The target was a molecular chaperone from Bacilli, possibly a single domain of it.

Target sequence: MKINITKLGLRKKSAEVKTTVGVVEKAQNLQIQLLKSDAVDFTNDDPLAVLETQKKMVQGLLQFMIDIFKLSDKEVEKIKSTLDFTDFQNFMAYVLFRFQGMSDEDWETVTKQQTEESADPKESN

Starting nanobody (VHH) binder, numbered sequentially along the chain: EVQLVESGGGLVQPGGSLRLSCAASGFTLRLYPMSWVRQAPGKGLEWIGRIAFQDLTVYNPSLESLVTISRDNSKNTLYLQMNSLRAEDTATYYCARPRDPFNLFGGGALRYWGQGTTVTVSS

Co-folded model of the target and the binder:
């Protein structure tokens, strides 16, 4: 599977990722954890529990990115020091979206929908 | 225009089963995570569960044995199957969608809500 990694700010612009059973399983486990973290946010009033759950998710996403793109320690440190957290979240959302079997066309459809919803003043409130 | 319309509520006897529907329009349901939420009379919101891409589901642990979330993407419709209903399951049931399906940490960011459908479990 070929993934656009331009947003990482590295010399490479794309990465070829083998979609082995093990890699797909890791991607699915992360998505299950993300769905469970929504439950913690919705049902839990303890700010510390919410922060600890988010910290674990960030660490898991970062480790997944390192593993599937085979990033060196130097590349990891560059990403950590230069990549905005919002851009990191959006990039990892795209990566996980692709591992769910969704196409770049599906991603374009959703991003277009988001742009349309943001441009409507009634919807943006 | 994003719209969600719940249906299928009504009166059921304890121990009964019910399937609720949520008709979605103005977006492609397959591409978005969706949630079911309920509110018992005089109570706060209680999250039931979420369905994500490829129909991966996560449930509130207290309800997991009683509920199943599914969808029919060809009909743009979300479902909630409820079994072994009890009086405490009496509530208004809502389907909801986040604004941004890419918000990995935004569990409370449900932006679009239906009007709700009321389920009453009573002898």
């Amino acid at each position: 599977m070929k993934i656009n990694i331009t947003k990482l700010g590295l010399r490479k612009k794309s990465a070829e990722v083998k979609t082995t059973v093990g890699v797909v399983e890791k991607a699915q486990n992360l998505q299950i954890q993300l769905l469970k973290s929504d439950a913690v946010d919705f049902t839990n009033d303890d700010p510390l529990a919410v922060l600890e759950t988010q910290k674990k998710m960030v660490q898991g996403l970062l480790q997944f990115m390192i593993d599937i793109f085979k990033l060196s320690d130097k590349e990891v440190e560059k990403i950590k020091s230069t990549l905005d957290f919002t851009d990191f979240q959006n990039f990892m959302a795209y990566v996980l979206f692709r591992f769910q079997g969704m196409s770049d066309e599906d991603w374009e459809t959703v991003t277009k929908q988001q742009t349309e919803e943001s441009a409507d003043p009634k919807e943006s409130n | 225009e994003v719209q969600l319309v719940e249906s299928g509520g009504g009166l059921v006897q304890p121990g009964g089963s019910l399937r609720l529907s949520c008709a979605a329009s103005g977006f492609t349901l397959r591409l978005y995570p969706m949630s079911w939420v309920r509110q018992a009379p005089g109570k706060g919101l209680e999250w039931i569960g979420r369905i994500a891409f490829q129909d991966l589901t996560v449930y509130n642990p207290s309800l997991e044995s009683l509920v199943t979330i599914s969808r029919d993407n060809s009909k743009n419709t979300l479902y909630l199957q409820m079994n072994s209903l009890r009086a405490e399951d009496t509530a208004t049931y809502y389907c909801a969608r986040p604004r941004d399906p890419f918000n990995l940490f935004g569990g409370g960011a449900l932006r679009y809500w239906g009007q709700g459908t009321t389920v009453t479990v009573s002898s």

All structures and binding effects here are model predictions, and experiments might show something different.

## Round 1: Arg50Ser

With Arg50Ser, the binder was expected to bind more tightly. The CDR2 arginine had lain against target Leu35 and formed a salt bridge with Asp38, whereas serine only grazed Leu35. However, binder Leu56 and Val58 now reached target Ile32, and binder Phe27 met target Gln113, so better packing elsewhere may have outweighed the lost charge pair. This variant became the baseline, the design on which further mutations were made.

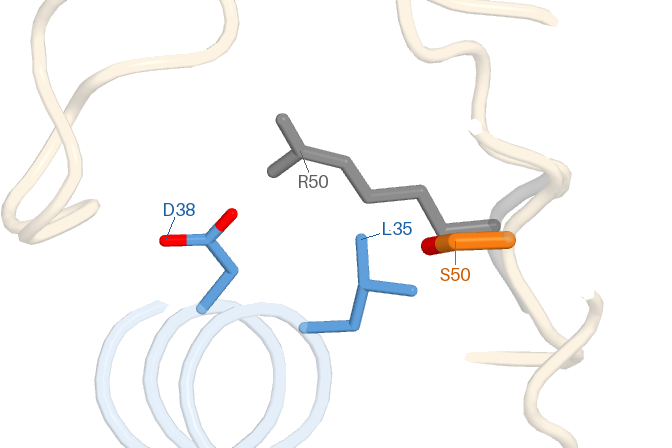
Arg50Ser beside target Leu35 and Asp38, with the old side chain gray, the new one orange and target residues blue. In every panel, a dashed line is a polar contact in that particular model; the text counts only contacts that most of the models share.

## Round 2: Phe53Pro

In the model, Phe53Pro rendered the binder stickier toward the target. The CDR2 phenylalanine had touched target Gln31, Phe97 and Gln100. Proline kept only Gln100, while binder Arg30 gained contact with target Met102. Proline restricts the backbone, so the benefit may have come from loop shape. The mutation was carried forward.

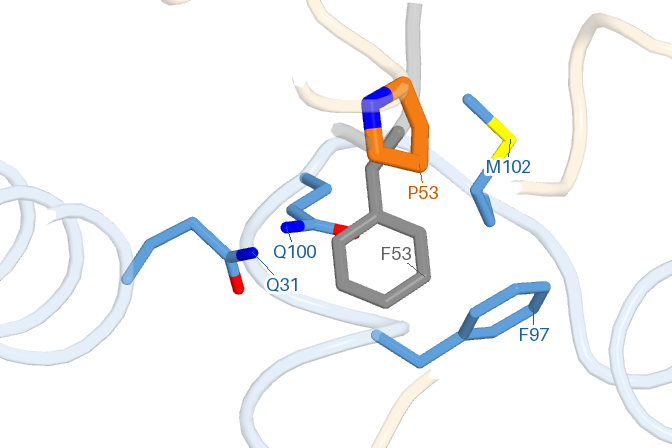
Phe53Pro with target Gln31, Phe97, Gln100 and Met102.

## Round 3: Phe102Leu/Arg111Val

Introducing Phe102Leu/Arg111Val was predicted to leave binding about the same. In CDR3, Leu102 retained the contact with target Trp107 and exchanged Ala93 for Val110 and Gln114, suggesting that another hydrophobic side chain could serve here. Binder Arg111 had rested on target Asn125, while valine only brushed Ser124. Neither mutation was kept.

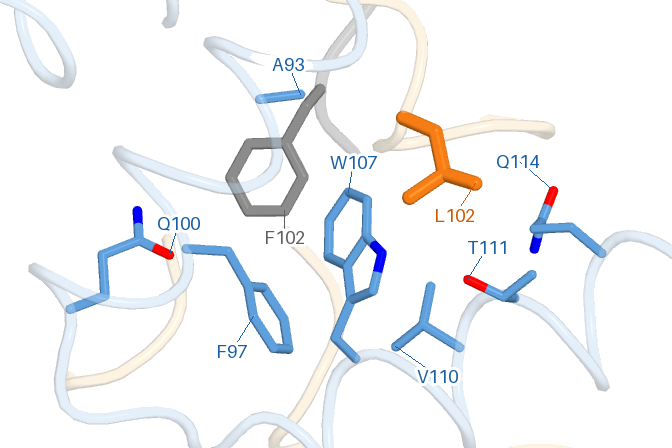
Phe102Leu among target residues including Ala93, Trp107, Val110 and Gln114.

## Round 4: Val58Met

In a word, the prediction for Val58Met was worse. Both side chains at this CDR2 position contacted target Ile32, Leu35 and Lys36, so the longer methionine found no new partner. Among other shifts, binder Ala52 lost contact with target Leu35. Compact valine may have fitted this helical surface better, and it stayed.

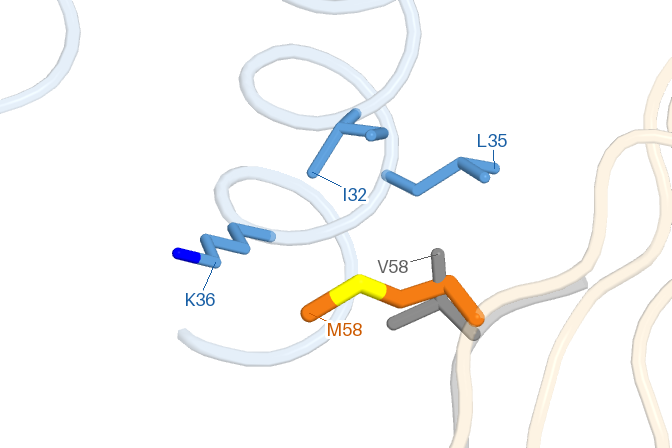
Val58Met against target Ile32, Leu35 and Lys36.

## Round 5: Gln54His

The Gln54His variant came out level with the baseline in predicted affinity. Like glutamine, histidine at this CDR2 position leaned on target Gln100 and hydrogen-bonded to its backbone. Both side chains can donate a hydrogen bond, which probably let one stand in for the other. The baseline was unchanged.

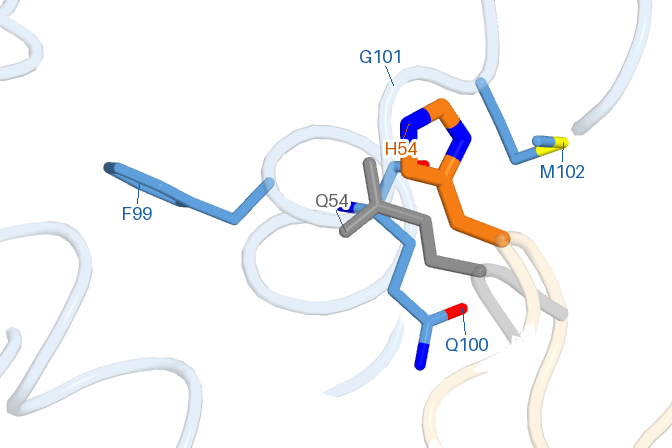
Gln54His near target Phe99, Gln100, Gly101 and Met102.

## Round 6: Pro33Ile

With Pro33Ile, the binder was expected to bind about as tightly as before. The CDR1 proline had scarcely reached target Leu35, and isoleucine made fuller contact. Binder Ala52 lost its contact with that same leucine, however, so one hydrophobic interaction may simply have replaced another. The mutation was not adopted.

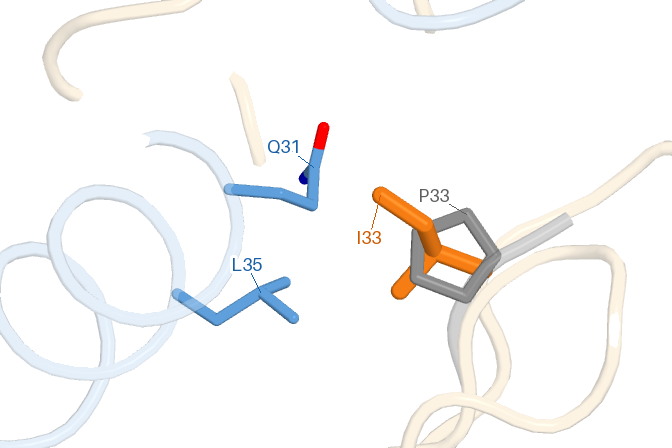
Pro33Ile with target Gln31 and Leu35.

## Round 7: Leu56His/Asn103Gly

Leu56His/Asn103Gly made the modelled binder far less sticky. In CDR2, Leu56 had lain against target Gln31 and Ile32, while histidine instead hydrogen-bonded to Gln28. The binder's CDR1 contacts around target Gln113 and Gln114 also rearranged. Binder position 103 had no steady target contact before or after, though glycine could have loosened CDR3. The two effects could not be separated, and both mutations were dropped.

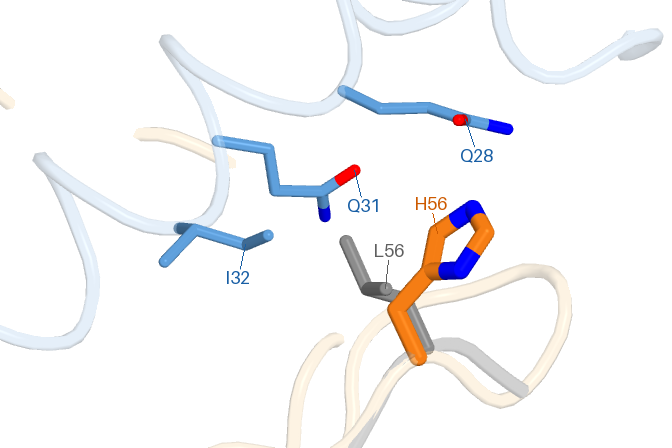
Leu56His beside target Gln28, Gln31 and Ile32.

## Round 8: Leu31Arg/Leu56Val

Introducing Leu31Arg/Leu56Val lowered predicted binding. In CDR1, Arg31 preserved leucine's contacts with target Asp106, Thr109 and Val110 and added a salt bridge to Asp106. Binder Val56 held target Ile32 but not Gln31. Binder Tyr32 and Arg99 lost hydrogen bonds to target Gln114, although binder Asp100 gained one. The new salt bridge apparently did not offset the other changes, but neither mutation could be blamed alone. The baseline stood.

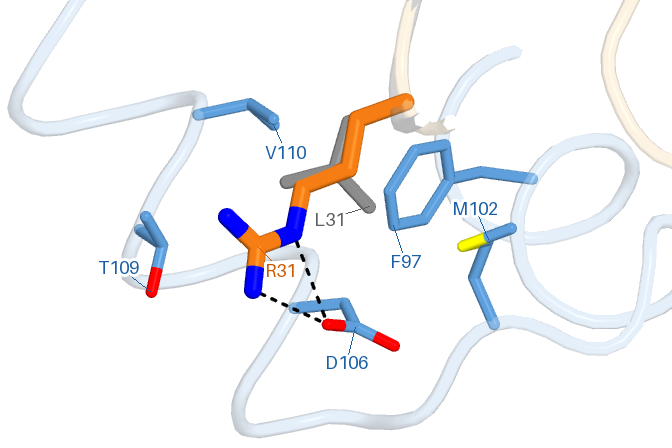
Leu31Arg with target Phe97, Met102, Asp106, Thr109 and Val110.

## Round 9: Leu104Ile

Summed up in a word, the computed effect of Leu104Ile was neutral. The CDR3 leucine had contacted target Leu34 and Gln89, and isoleucine added Leu61 and Ala93. This largely nonpolar site seemed to accept either isomer, and touching more residues brought no clear advantage. Leucine was retained.

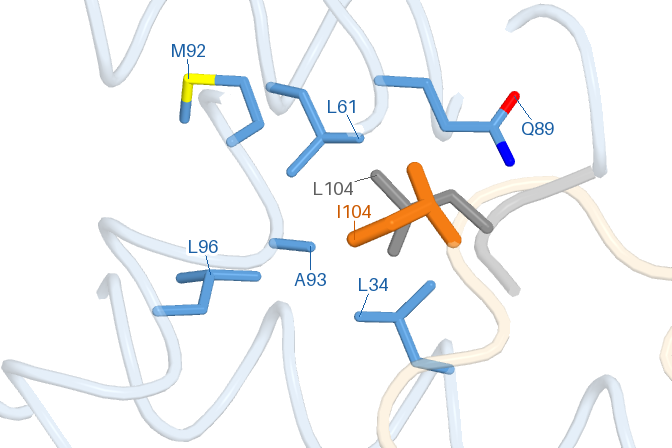
Leu104Ile among target Leu34, Leu61, Gln89, Met92, Ala93 and Leu96.

## Round 10: Arg111Ala

The Arg111Ala variant roughly matched the baseline in predicted affinity. Shortening this CDR3 side chain removed its contact with target Asn125, and binder Tyr112 lost a hydrogen bond to target Glu123. Both partners lay in the loop at the end of the target chain, which suggested that these contacts contributed little. Arginine stayed.

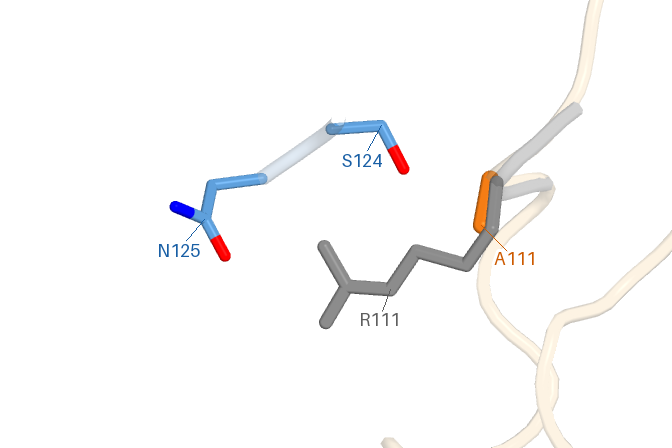
Arg111Ala near target Ser124 and Asn125.

## Round 11: Pro33Asn

With Pro33Asn, tighter binding was expected. Asparagine settled against target Leu35, which proline had only skimmed. Binder Ser50 gained a hydrogen bond to target Asp38, and binder Leu31 and Phe102 reached target Phe97 and Asn90, respectively. Isoleucine had also contacted Leu35 without benefit, so the gain more likely came from the adjustments around this small polar residue. Pro33Asn joined Arg50Ser and Phe53Pro in the baseline.

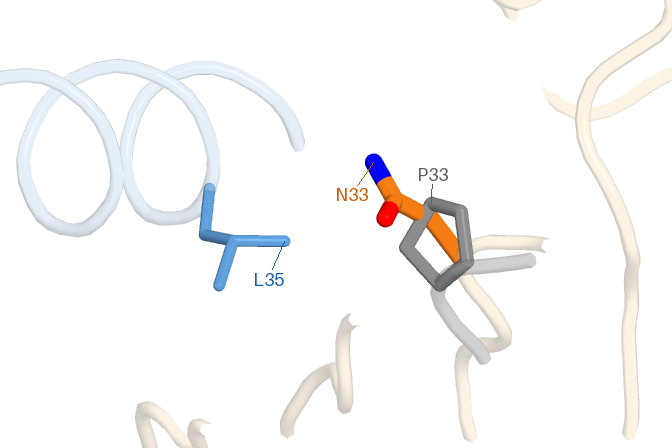
Pro33Asn beside target Leu35.

## Round 12: Pro98Lys/Asn103Pro

In the model, Pro98Lys/Asn103Pro left the binder about as sticky as before. In CDR3, Lys98 formed a salt bridge with target Asp38 where proline had lacked a steady partner, and Pro103 gave up faint contacts with target Gln89 and Asn90. Neighbouring binder Phe102 gained target Ala93 but lost Asn90, Trp107 and Thr111. Gains and losses may have cancelled, and the pair was not kept.

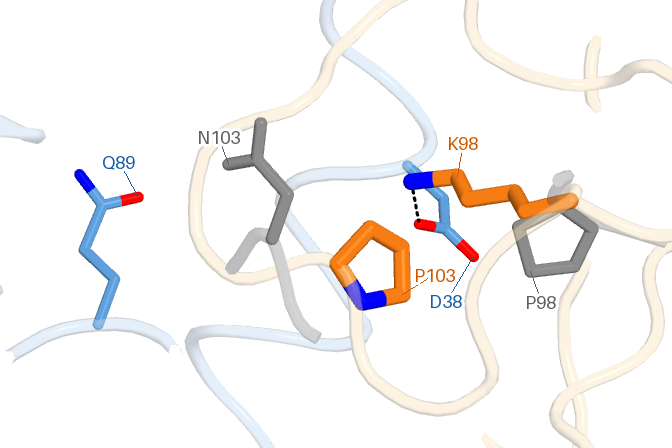
Pro98Lys/Asn103Pro with target Asp38 and Gln89.

## Round 13: Ser50Arg

Introducing Ser50Arg, which restored the starting residue, was predicted to lower binding. Serine had touched target Leu35 and hydrogen-bonded to Asp38. Arginine contacted both and hydrogen-bonded to the Leu35 backbone, but formed no salt bridge, and binder Asn33 lost its hold on Leu35. As in round 1, the bulkier residue may have hindered nearby packing in this setting. The baseline kept serine.

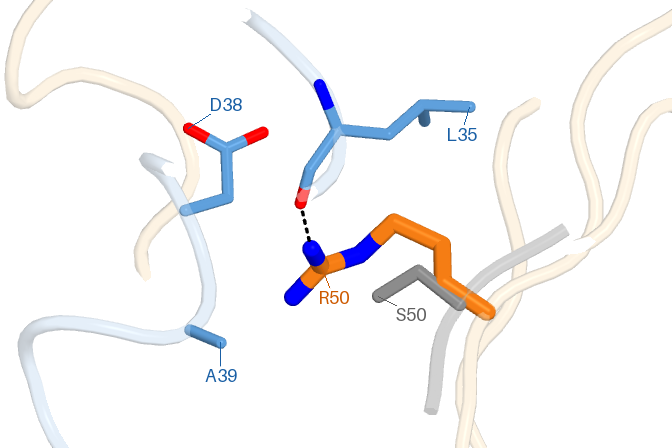
Ser50Arg with target Leu35, Asp38 and Ala39.

## Round 14: Ser50Arg/Leu110Lys

The one-word prediction for Ser50Arg/Leu110Lys was better. Binder Arg50 lay against target Leu35 and replaced serine's hydrogen bond to Asp38 with a salt bridge. In CDR3, Leu110 had contacted target Phe42, whereas lysine reached Asn125. Target Gln113 also changed partners, from binder Gly26 and Phe27 to hydrogen bonds with binder Thr28 and Tyr32.

Because Ser50Arg alone had fared worse on the same baseline, Leu110Lys made the difference, perhaps by letting the binder settle where arginine could pair well. Its value alongside Ser50 was not tested. Both mutations entered the baseline.

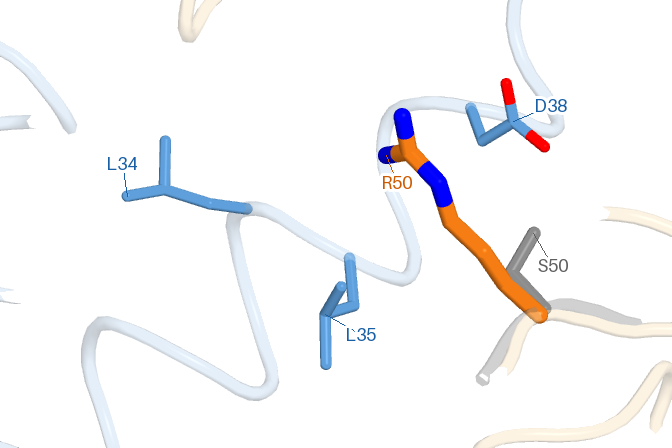
Ser50Arg with target Leu34, Leu35 and Asp38.

## Round 15: Phe105Tyr/Ala109Phe

The Phe105Tyr/Ala109Phe variant suffered a large loss of predicted affinity. In CDR3, Phe105 had nestled among target Leu34, Met57, Val58, Leu61, Phe85 and Gln89. Tyrosine lay instead against target Leu51 and Gln54, and binder Leu104 lost target Leu34 and Gln89. Binder position 109 went from grazing target Asp41 to contacting Gln114. A hydroxyl is costly to bury in a nonpolar pocket, but the added bulk at 109 could also have displaced the loop. Neither mutation was kept.

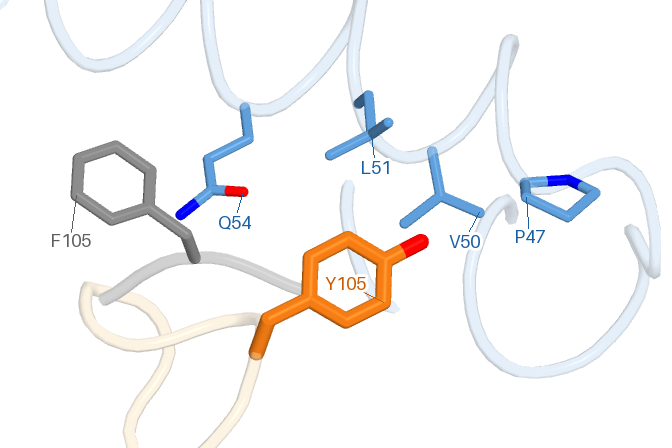
Phe105Tyr near target Pro47, Val50, Leu51 and Gln54, with the old binder laid onto the new pose.

## Round 16: Phe105Gly

With Phe105Gly, the binder was expected to bind less tightly. Glycine had no side chain to fill the hydrophobic pocket and only brushed target Ser37 and Gln54. Hydrogen bonds from binder Gly107 to target Asp41 and from binder Arg111 to the backbone of target Asp38 also disappeared. This single mutation suggested that the ring both filled the pocket and steadied CDR3. Phenylalanine stayed.

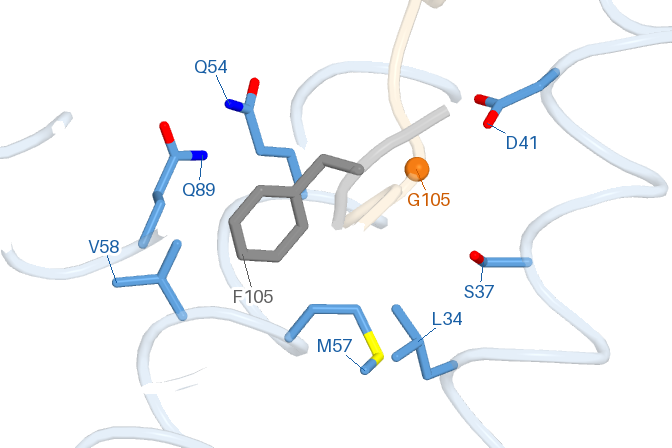
Phe105Gly among target residues including Leu34, Ser37, Gln54, Met57 and Val58.

## Round 17: Ala52Tyr

Ala52Tyr rendered the modelled binder far less sticky toward the target. The CDR2 alanine had sat against target Leu35. Tyrosine hydrogen-bonded to the backbone of target Gln31, and the binder shifted position. Binder Asn33 and Arg50 came away from target Leu35, and binder Trp47 lost its packing against target Asp38. The ring was probably too large for the site, and a new salt bridge from binder Lys110 to target Glu123 did not compensate. Alanine was retained.

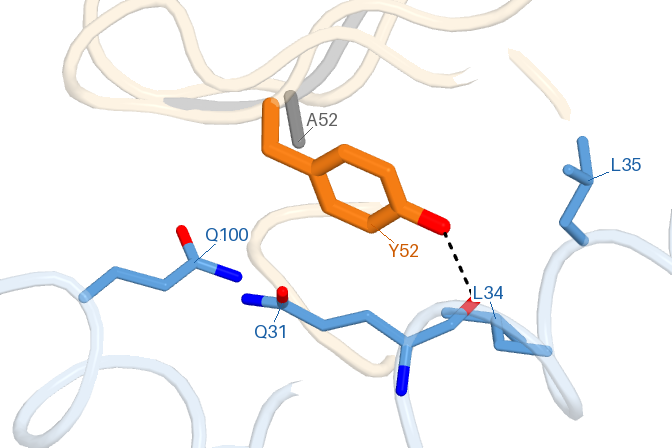
Ala52Tyr with target Gln31, Leu34, Leu35 and Gln100.

## Round 18: Leu56Thr

Introducing Leu56Thr left predicted binding essentially intact. Leucine had contacted target Gln31, Ile32 and Leu35, while threonine hardly reached Leu35, which binder Asn33 also lost. Leucine's packing thus seemed dispensable here, a reason not to attribute the outcomes of rounds 7 and 8 to its loss alone. The baseline was unchanged.

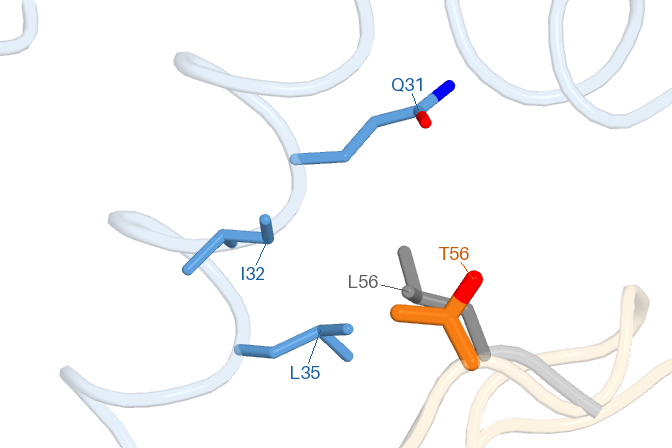
Leu56Thr beside target Gln31, Ile32 and Leu35.

## What the predictions favored

The best design was the round 14 variant, which was predicted to bind far better than the start. It differed by Pro33Asn/Phe53Pro/Leu110Lys, since position 50 had returned to arginine.

Final sequence: EVQLVESGGGLVQPGGSLRLSCAASGFTLRLYNMSWVRQAPGKGLEWIGRIAPQDLTVYNPSLESLVTISRDNSKNTLYLQMNSLRAEDTATYYCARPRDPFNLFGGGAKRYWGQGTTVTVSS

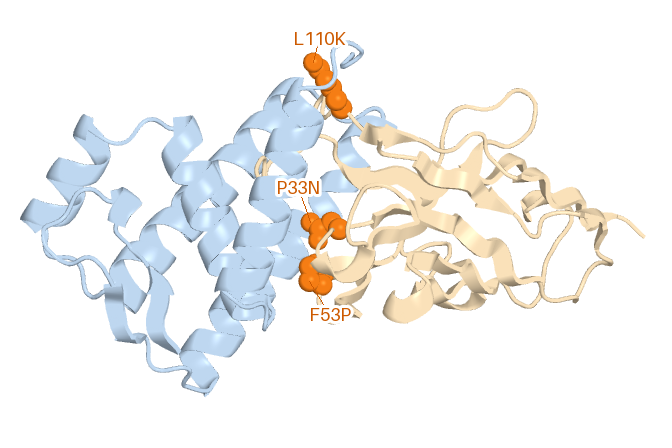
The final complex, with the target pale blue, the binder pale orange and side chains that differ from the start as orange spheres.

The predictions favored a hydrophobic CDR3 anchor among the target's helices, with phenylalanine at binder position 105 and nonpolar residues at 102 and 104, where exact shape seemed to matter less. Around target Leu35, they favored compact binder residues: Asn33, Ala52 and Val58. Proline was preferred to phenylalanine at binder position 53, next to target Gln100. At binder position 50, facing target Asp38, serine did better than arginine alongside Leu110, but arginine with Lys110 did best.

In the final model, CDR1 also made polar contacts with target Asp106, Gln113 and Gln114, and binder framework residues Val37, Leu45, Trp47 and Trp113 surrounded target Phe42, though those framework positions were never varied. Binder positions 54, 56 and 111 tolerated histidine, threonine and alanine, respectively, in the baselines where they were tried.

The predictions disfavored added bulk at binder positions 52 and 58 and removal of the ring at 105. They also disfavored Leu56His/Asn103Gly, Leu31Arg/Leu56Val and Phe105Tyr/Ala109Phe as pairs. An added salt bridge or hydrophobic contact was no guarantee of better predicted binding, especially when existing contacts gave way around it.